# Side-chain substitutions in a nanobody designed against a DUF4423 protein

The target is a DUF4423 domain-containing protein from unclassified Bdellovibrionales, and the chain studied may be one domain of it.

Target sequence: MRDGILVIERMVLESLFKKEKNLMEMERDTGLDAGILKNILSNFMMDNLIKYQRGIYSLNKNEIMGKLKKINDKKQIKEEVSELFTSMINEYFKKIEPDKKNVDLKVRKIWLTPSEEKIFNTYLINLDTFMKNIEQDRKIHPKNEKLKEKKVFIWGATDYSTIANGCLQAI

Starting nanobody sequence: QVQLVETGGGLVQPGGSLRLSCTASGFSSITFYLTWYRQAPGKQRELVAVILADGDGTNYTDSVRGRFTISRDNTKNMVYLQMNSLKPEDTAVYYCNVSPDDSWGQGTQVTVSS

The two are predicted to dock like this:
């Protein structure tokens, strides 16, 4: 059994974690095409993580519980986040169709006073709190049809010298 | 760094109920799953329950399925484990965990005995 998983594999696993479903339902839930899904599902069946009966895929509940520890380790999560960033960056620079923009990417380098830094950090906290409130409110109020578009937001901030030092150590 | 504090353990009779709580400070990291584990004396720590970070997906080990319920409150950085129909076999120290930090709290002791 593999210790880690790819981002697209996690997407499929989480789809089945919520509910057993057929291939069409997984296409809708994940946005992955059937060929990719069948390959991932076949690998999961070979690893005994899922079952297939009468067109319905479901988790092998005990086997998946053992897998969760391995896929939630710090190294695996770091690799997955790097994969997400790389995919977002690649999509941003893949501008063959200008009217099909669906990625916004910004890099800002700015000098801040200590008071400006406190204000900036408050905005970041408020953004995170807003997203947490949306998640919590969803539990109280059932999902509606407008939830079909899952969005990915990735943000972070640190001193430029911290980034620069990391780059030097990698050389 | 995430710090975890588990509470709500205690001594209870068979058939009884307890509700465990986990407070996670610094819960701003990337998190896909929130989990409860337990460790009985002389045994390895075992995964008991898991909830997806984005909502309603849950799973349980077979020995607690139908008796335990995991839930979360993202606005308060809280994870809960409602334990019903407790059995002596459920006696253990219970731990919560949030990824990607492999941080553990002190745990909370649950003892089920007559």
């Amino acid at each position: 059994m593999r210790d880690g998983i790819l981002v697209i594999e996690r997407m499929v696993l989480e789809s089945l974690f919520k509910k057993e479903k057929n291939l069409m339902e997984m296409e809708r839930d994940t946005g992955l095409d059937a060929g990719i899904l069948k390959n991932i599902l076949s690998n999961f069946m070979m690893d005994n993580l899922i079952k297939y009966q009468r067109g319905i895929y479901s988790l092998n509940k005990n086997e998946i519980m053992g897998k969760l520890k391995k896929i939630n380790d710090k190294k695996q999560i770091k690799e997955e986040v790097s994969e997400l960033f790389t995919s977002m960056i690649n999509e941003y620079f893949k501008k063959i169709e200008p009217d099909k923009k669906n990625v916004d990417l910004k890099v800002r380098k700015i000098w801040l006073t200590p008071s400006e830094e406190k204000i900036f950090n408050t905005y970041l906290i408020n953004l995170d709190t807003f997203m947490k409130n949306i998640e919590q409110d969803r539990k109280i109020h059932p999902k509606n049809e407008k939830l079909k578009e899952k969005k990915v937001f990735i943000w972070g901030a640190t001193d430029y010298s911290t980034i620069a030092n990391g780059c030097l150590q990698a050389i | 760094q995430v710090q975890l504090v588990e509470t709500g353990g205690g001594l209870v009779q068979p058939g009884g109920s307890l509700r465990l709580s986990c407070t996670a400070s610094g819960f701003s990291s990337i998190t896909f799953y929130l989990t409860w584990y337990r460790q009985a004396p002389g045994k390895q720590r075992e995964l008991v329950a898991v909830i997806l970070a984005d909502g309603d997906g849950t799973n349980y080990t077979d020995s607690v399925r139908g008796r335990f319920t995991i839930s979360r409150d993202n606005t308060k950085n809280m994870v809960y484990l409602q334990m019903n129909s407790l059995k002596p076999e459920d006696t253990a120290v219970y731990y919560c965990n949030v990824s990607p930090d492999d941080s553990w709290g002190q745990g909370t002791q649950v003892t089920v005995s007559s």

The site is mostly helical. On the target, Phe17, Met65 and Leu68 offer nonpolar surface to the nanobody's CDR2 and nearby framework, while Ile77 and Val81 meet CDR1, with CDR3 also reaching Ile77. Charged target residues in the site include Arg10, Glu14, Lys18, Lys132, Glu135, Lys139 and the loop residue Lys150. Numbering runs sequentially along each chain and follows no antibody scheme.

All structures and binding outcomes here are computational estimates, and none has been measured. Each mutant is made from, and compared with, the parent sequence, meaning the best design up to that point.

(1) G57L, in CDR2, is expected to give a weaker binder. Gly57 only grazes target Phe17 and Lys18, and leucine adds a branched nonpolar side chain where there was none. The mutant cannot be placed reliably on the target, so no contacts explain the loss. The parent sequence stands.

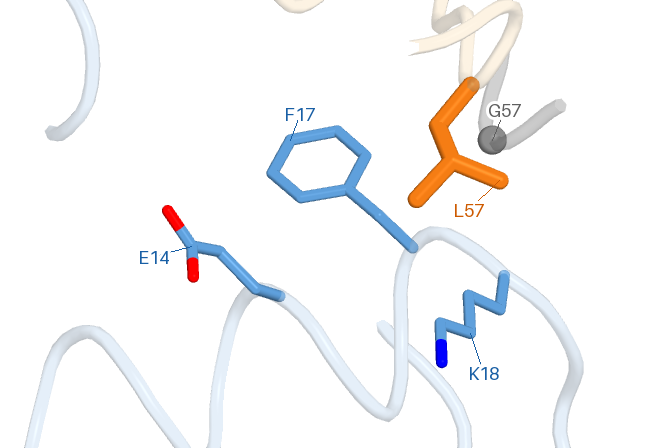
G57L beside target Glu14, Phe17 and Lys18, with the old residue in gray, the new side chain in orange and target residues in blue. The close-ups each come from a single predicted structure, whose polar contacts are dashed; the text goes by what most predictions agree on, which may be fewer bonds.

(2) I30F, in CDR1, comes out about level in the prediction. Ile30 rests against target Val81, and the larger phenylalanine reaches Ile77 as well. Binder Asn59 and Pro100 also gain contacts, but framework Asn74 and Asn77 lose their hydrogen bonds to target Glu135 and Lys132. These changes may offset one another, and the swap is not kept.

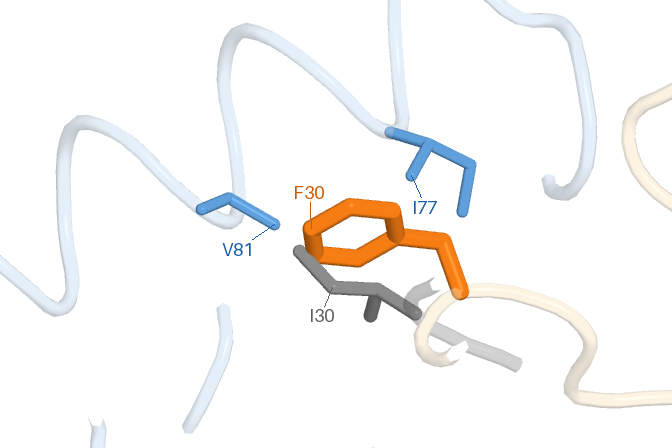
I30F with target Ile77 and Val81.

(3) I30L leaves predicted binding essentially unchanged. Leucine has the same size as isoleucine with different branching, and it lies against the same target residue, Val81. Either shape appears to serve in this background, and Ile30 stays.

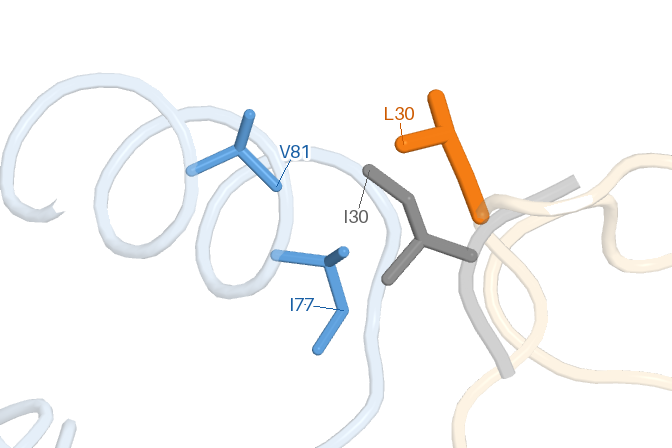
I30L next to target Ile77 and Val81.

(4) With N59Y, in CDR2, the mutant falls behind in the prediction. Asn59 sits against target Phe17 and Met65, whereas tyrosine keeps Phe17 but trades Met65 for Lys61 and Ile64. Binder Val50 also parts from target Met65 and Leu68, and binder Asp62 loses its hydrogen bond to target Asn62. The bulky ring probably disturbs the neighbouring nonpolar fit, and the swap is dropped.

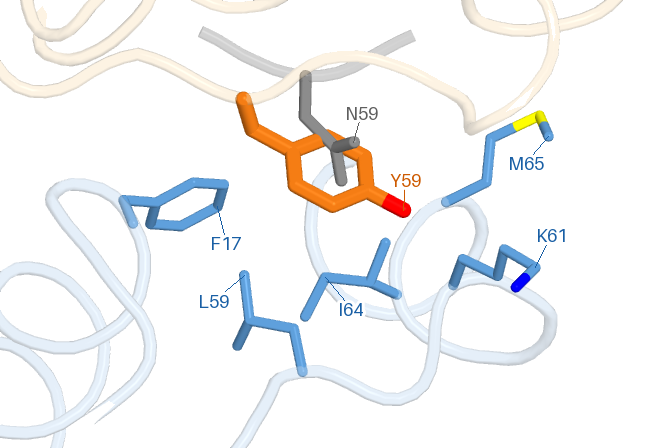
N59Y among target Phe17, Lys61, Ile64 and Met65.

(5) The CDR2 mutant L52R is expected to be a far weaker binder. Leu52 leans on the ring of target Phe17, while the arginine mutant yields no trustworthy bound arrangement. A long, charged side chain plausibly suits this nonpolar contact poorly, although no new contacts are available to support that reading. Leu52 is retained.

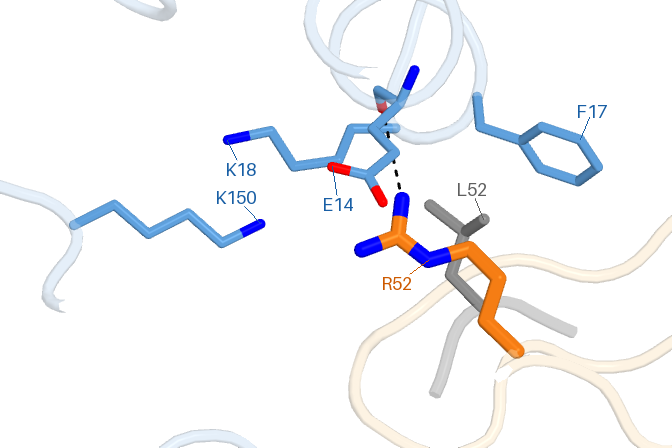
L52R with target Glu14, Phe17, Lys18 and Lys150.

(6) F32I+G57Q, which alters CDR1 and CDR2 together, comes out far behind in the prediction. In the parent sequence, Phe32 lies against target Arg10 and Ile77, and Gly57 brushes target Phe17 and Lys18. The mutant's position on the target is uncertain, and the loss cannot be divided between removing the ring and adding the glutamine. Neither swap is carried forward.

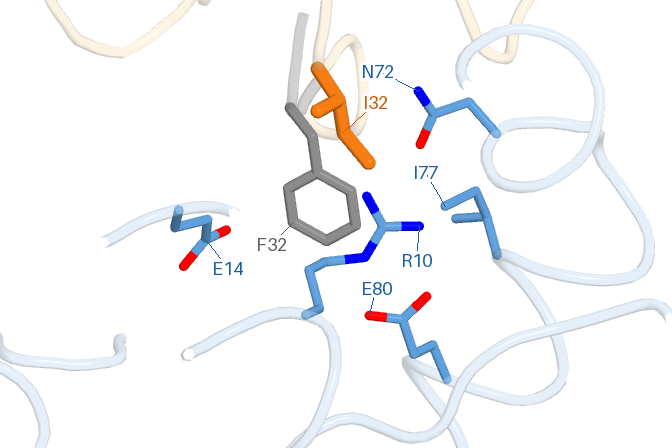
The F32I swap with target Arg10, Asn72, Ile77 and Glu80.

(7) P100A, in CDR3, comes out ahead in the prediction. Alanine preserves proline's contact with target Ile77. Elsewhere, binder Phe32 now reaches target Glu80, and binder Asn59 forms a hydrogen bond to the backbone of target Lys61. Removing proline's backbone constraint may let the nanobody settle more closely into the site. This mutant becomes the parent sequence.

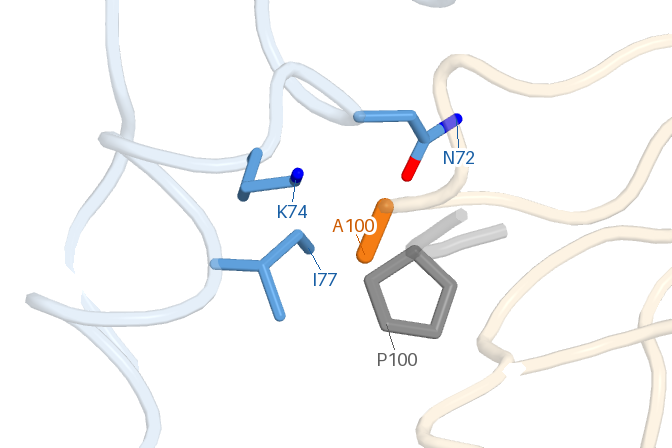
P100A beside target Asn72, Lys74 and Ile77.

(8) G57L, now made alongside Ala100, is expected to give a far weaker binder. Leucine makes fuller contact than glycine with target Phe17 and Lys18, and binder Asp56 meets target Lys139, but binder Val50 loses touch with Phe17. Leucine may gain its place at Val50's expense in this background, although that hardly explains so large a loss. The swap is set aside.

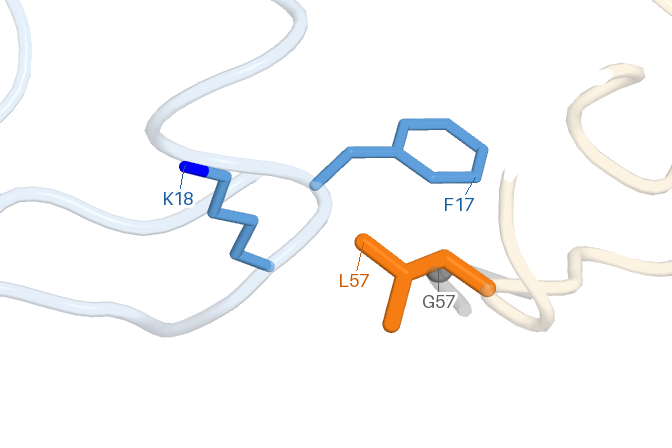
G57L with target Phe17 and Lys18.

(9) F32I on its own places the mutant behind in the prediction. Isoleucine still touches target Arg10 and Ile77 but no longer reaches Glu80. Nonpolar character alone seems insufficient here, perhaps because a broad, flat ring covers more of these side chains than a compact, branched group can. Phe32 stays.

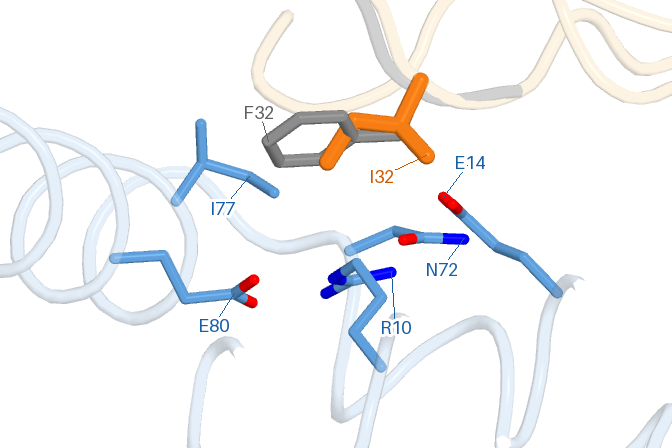
F32I among target Arg10, Glu14, Asn72, Ile77 and Glu80.

(10) The F32R mutant is expected to be a weaker binder. Arginine keeps contact with target Arg10 and Ile77 and forms a salt bridge with Glu80, while binder Tyr33 gains a hydrogen bond to target Glu14. However, the new positive charge lies close to that of Arg10, and binder Asp54 loses its salt bridge to target Lys150. These costs, together with the missing ring, probably outweigh the new pairings. The parent sequence is unchanged.

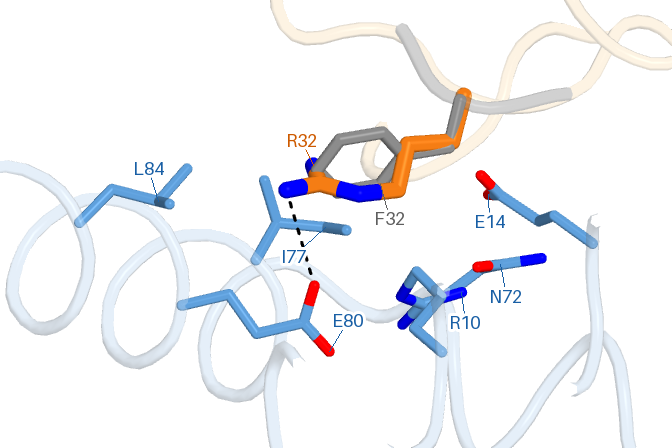
F32R with target Arg10, Glu14, Ile77 and Glu80.

(11) Y33L, in CDR1, is expected to produce a stronger binder. Tyr33 forms a hydrogen bond to target Arg10 and touches Leu68 and Asn72, of which leucine keeps only Asn72 in this model. The contacts therefore do not explain the gain, though a smaller side chain may be easier to accommodate. Y33L joins P100A in the parent sequence.

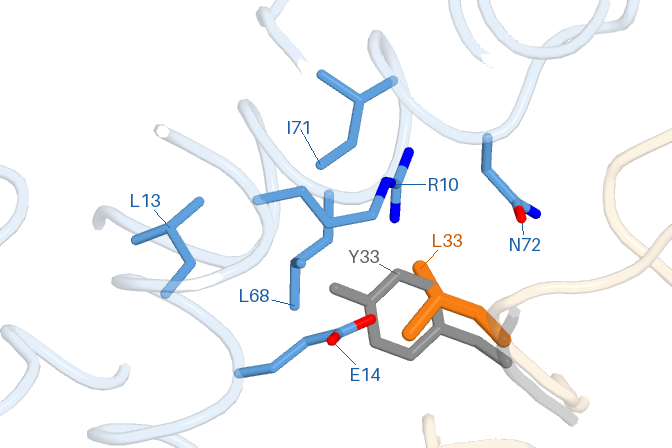
Y33L surrounded by target Arg10, Glu14, Leu68, Ile71 and Asn72.

(12) I30L, made in this updated parent sequence, comes out behind in the prediction. Ile30 by now touches both Ile77 and Val81 of the target, whereas leucine reaches only Val81. This may be why a swap that was neutral in mutant 3 is costly here: the earlier parent had no such Ile77 contact to lose. Ile30 is kept.

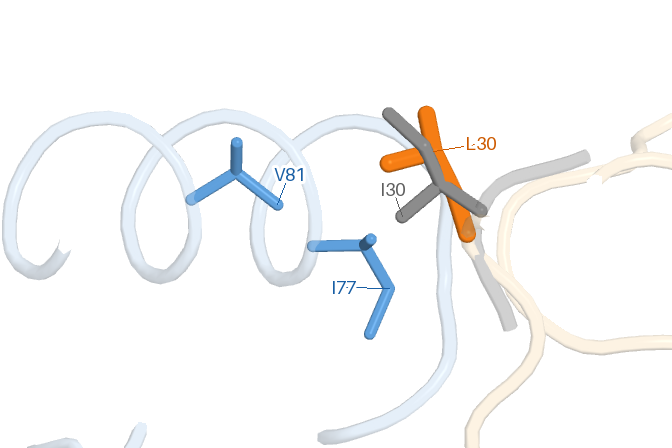
I30L shown with target Ile77 and Val81.

(13) G55E+G57L, a pair of swaps in CDR2, moves the mutant ahead in the prediction. Gly55 has no consistent partner, whereas glutamate forms a salt bridge with target Lys150, and Leu57 settles against target Phe17 and Lys18. Binder Phe32 also gains target Val81, and framework Asn74 and Thr75 engage target Lys132. Since G57L alone twice fell behind, the salt bridge is an appealing explanation. However, G55E is never tested alone and the background now includes Leu33, so the gain can be assigned only to the pair. Both swaps enter the parent sequence.

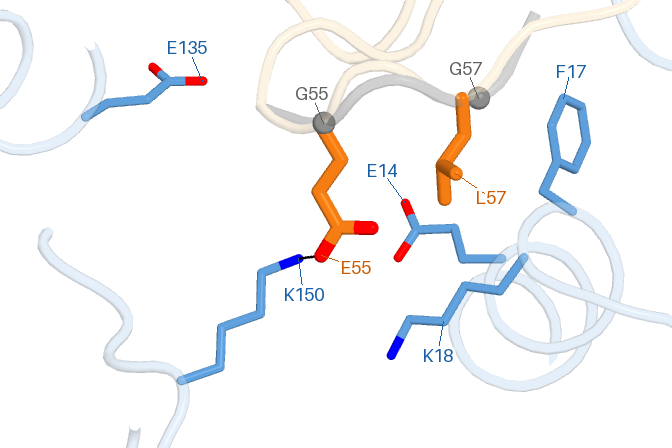
G55E+G57L with target Glu14, Phe17, Lys18, Glu135 and Lys150.

(14) With F32V, a far weaker binder is expected. Phe32 now spans target Arg10, Ile77, Glu80 and Val81, while the short valine touches only Asn72 and Ile77. Framework Tyr37 and Arg45 lose target Lys69, and framework Leu47 loses target Leu68. New polar links form, including one from binder Glu55 to target Lys18, but binder Arg65 approaches the similarly charged target Lys61. The ring thus appears to help seat the whole nanobody, and it is retained.

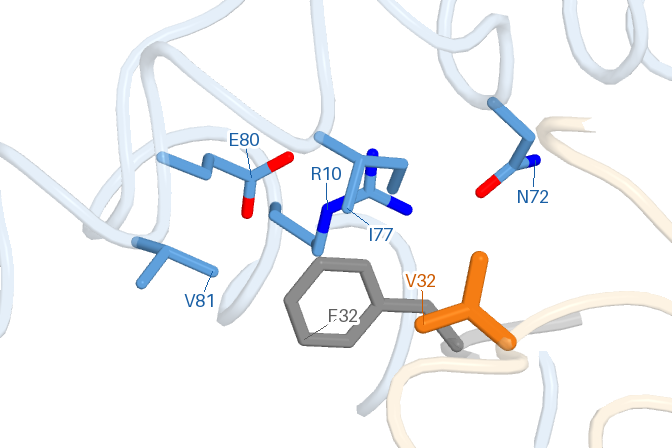
F32V among target Arg10, Asn72, Ile77, Glu80 and Val81.

(15) D54A, in CDR2, ends up behind in the prediction. Asp54 forms a salt bridge with target Lys150 but lies near the negative charge of target Glu14. Alanine removes both interactions and merely skims Glu14. Binder Glu55 and Asp102 gain salt bridges to target Lys18 and Lys74, respectively, yet framework contacts with target Leu68 and Lys69 are lost. The aspartate's attraction to Lys150 seems to be worth the nearby repulsion, and the swap is not kept.

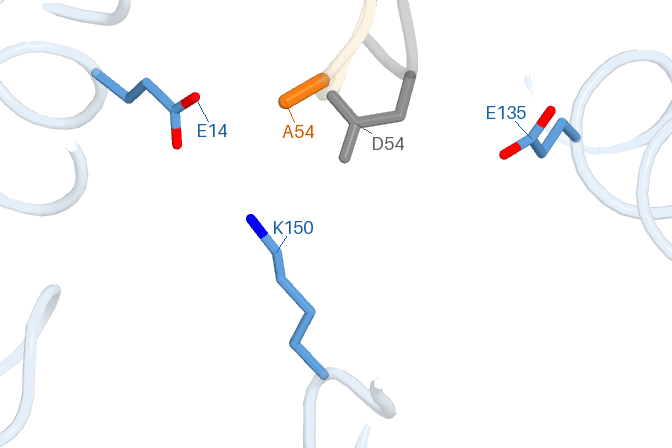
D54A with target Glu14, Glu135 and Lys150.

The best design overall is mutant 13, which carries Y33L+G55E+G57L+P100A. It is expected to be a far stronger binder than the starting nanobody, and its interface is modelled with confidence.

Final nanobody sequence: QVQLVETGGGLVQPGGSLRLSCTASGFSSITFLLTWYRQAPGKQRELVAVILADEDLTNYTDSVRGRFTISRDNTKNMVYLQMNSLKPEDTAVYYCNVSADDSWGQGTQVTVSS

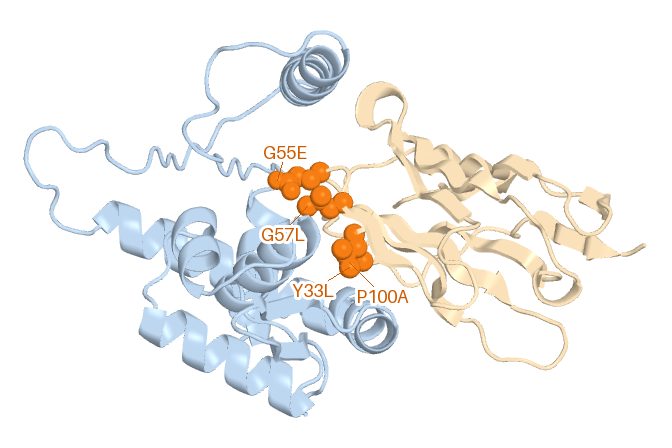
The final complex, with the target in pale blue, the binder in pale orange and the side chains that differ from the start as orange spheres.

Against this target, the predictions favor a binder that covers both nonpolar regions with closely fitted side chains. In CDR1, they favor an aromatic ring at position 32, spanning target Arg10, Ile77, Glu80 and Val81, with isoleucine at 30 and leucine rather than tyrosine at 33. In CDR3, alanine is preferred to proline at 100, beside target Ile77. Around target Phe17, Met65 and Leu68, the modelled interface rests on binder Leu52 and the compact Asn59, supported by binder Leu47 and Val50, which are never varied.

Near target Lys150, the predictions favor an acidic CDR2, with Asp54 retained and Glu55 introduced together with Leu57. They disfavor smaller or positively charged replacements for binder Phe32, arginine at 52, alanine at 54, tyrosine at 59 and, in the backgrounds tested, leucine at 57 as a lone swap. An added contact or salt bridge is not enough by itself, since several mutants gain one, give up established contacts elsewhere and come out behind in the prediction.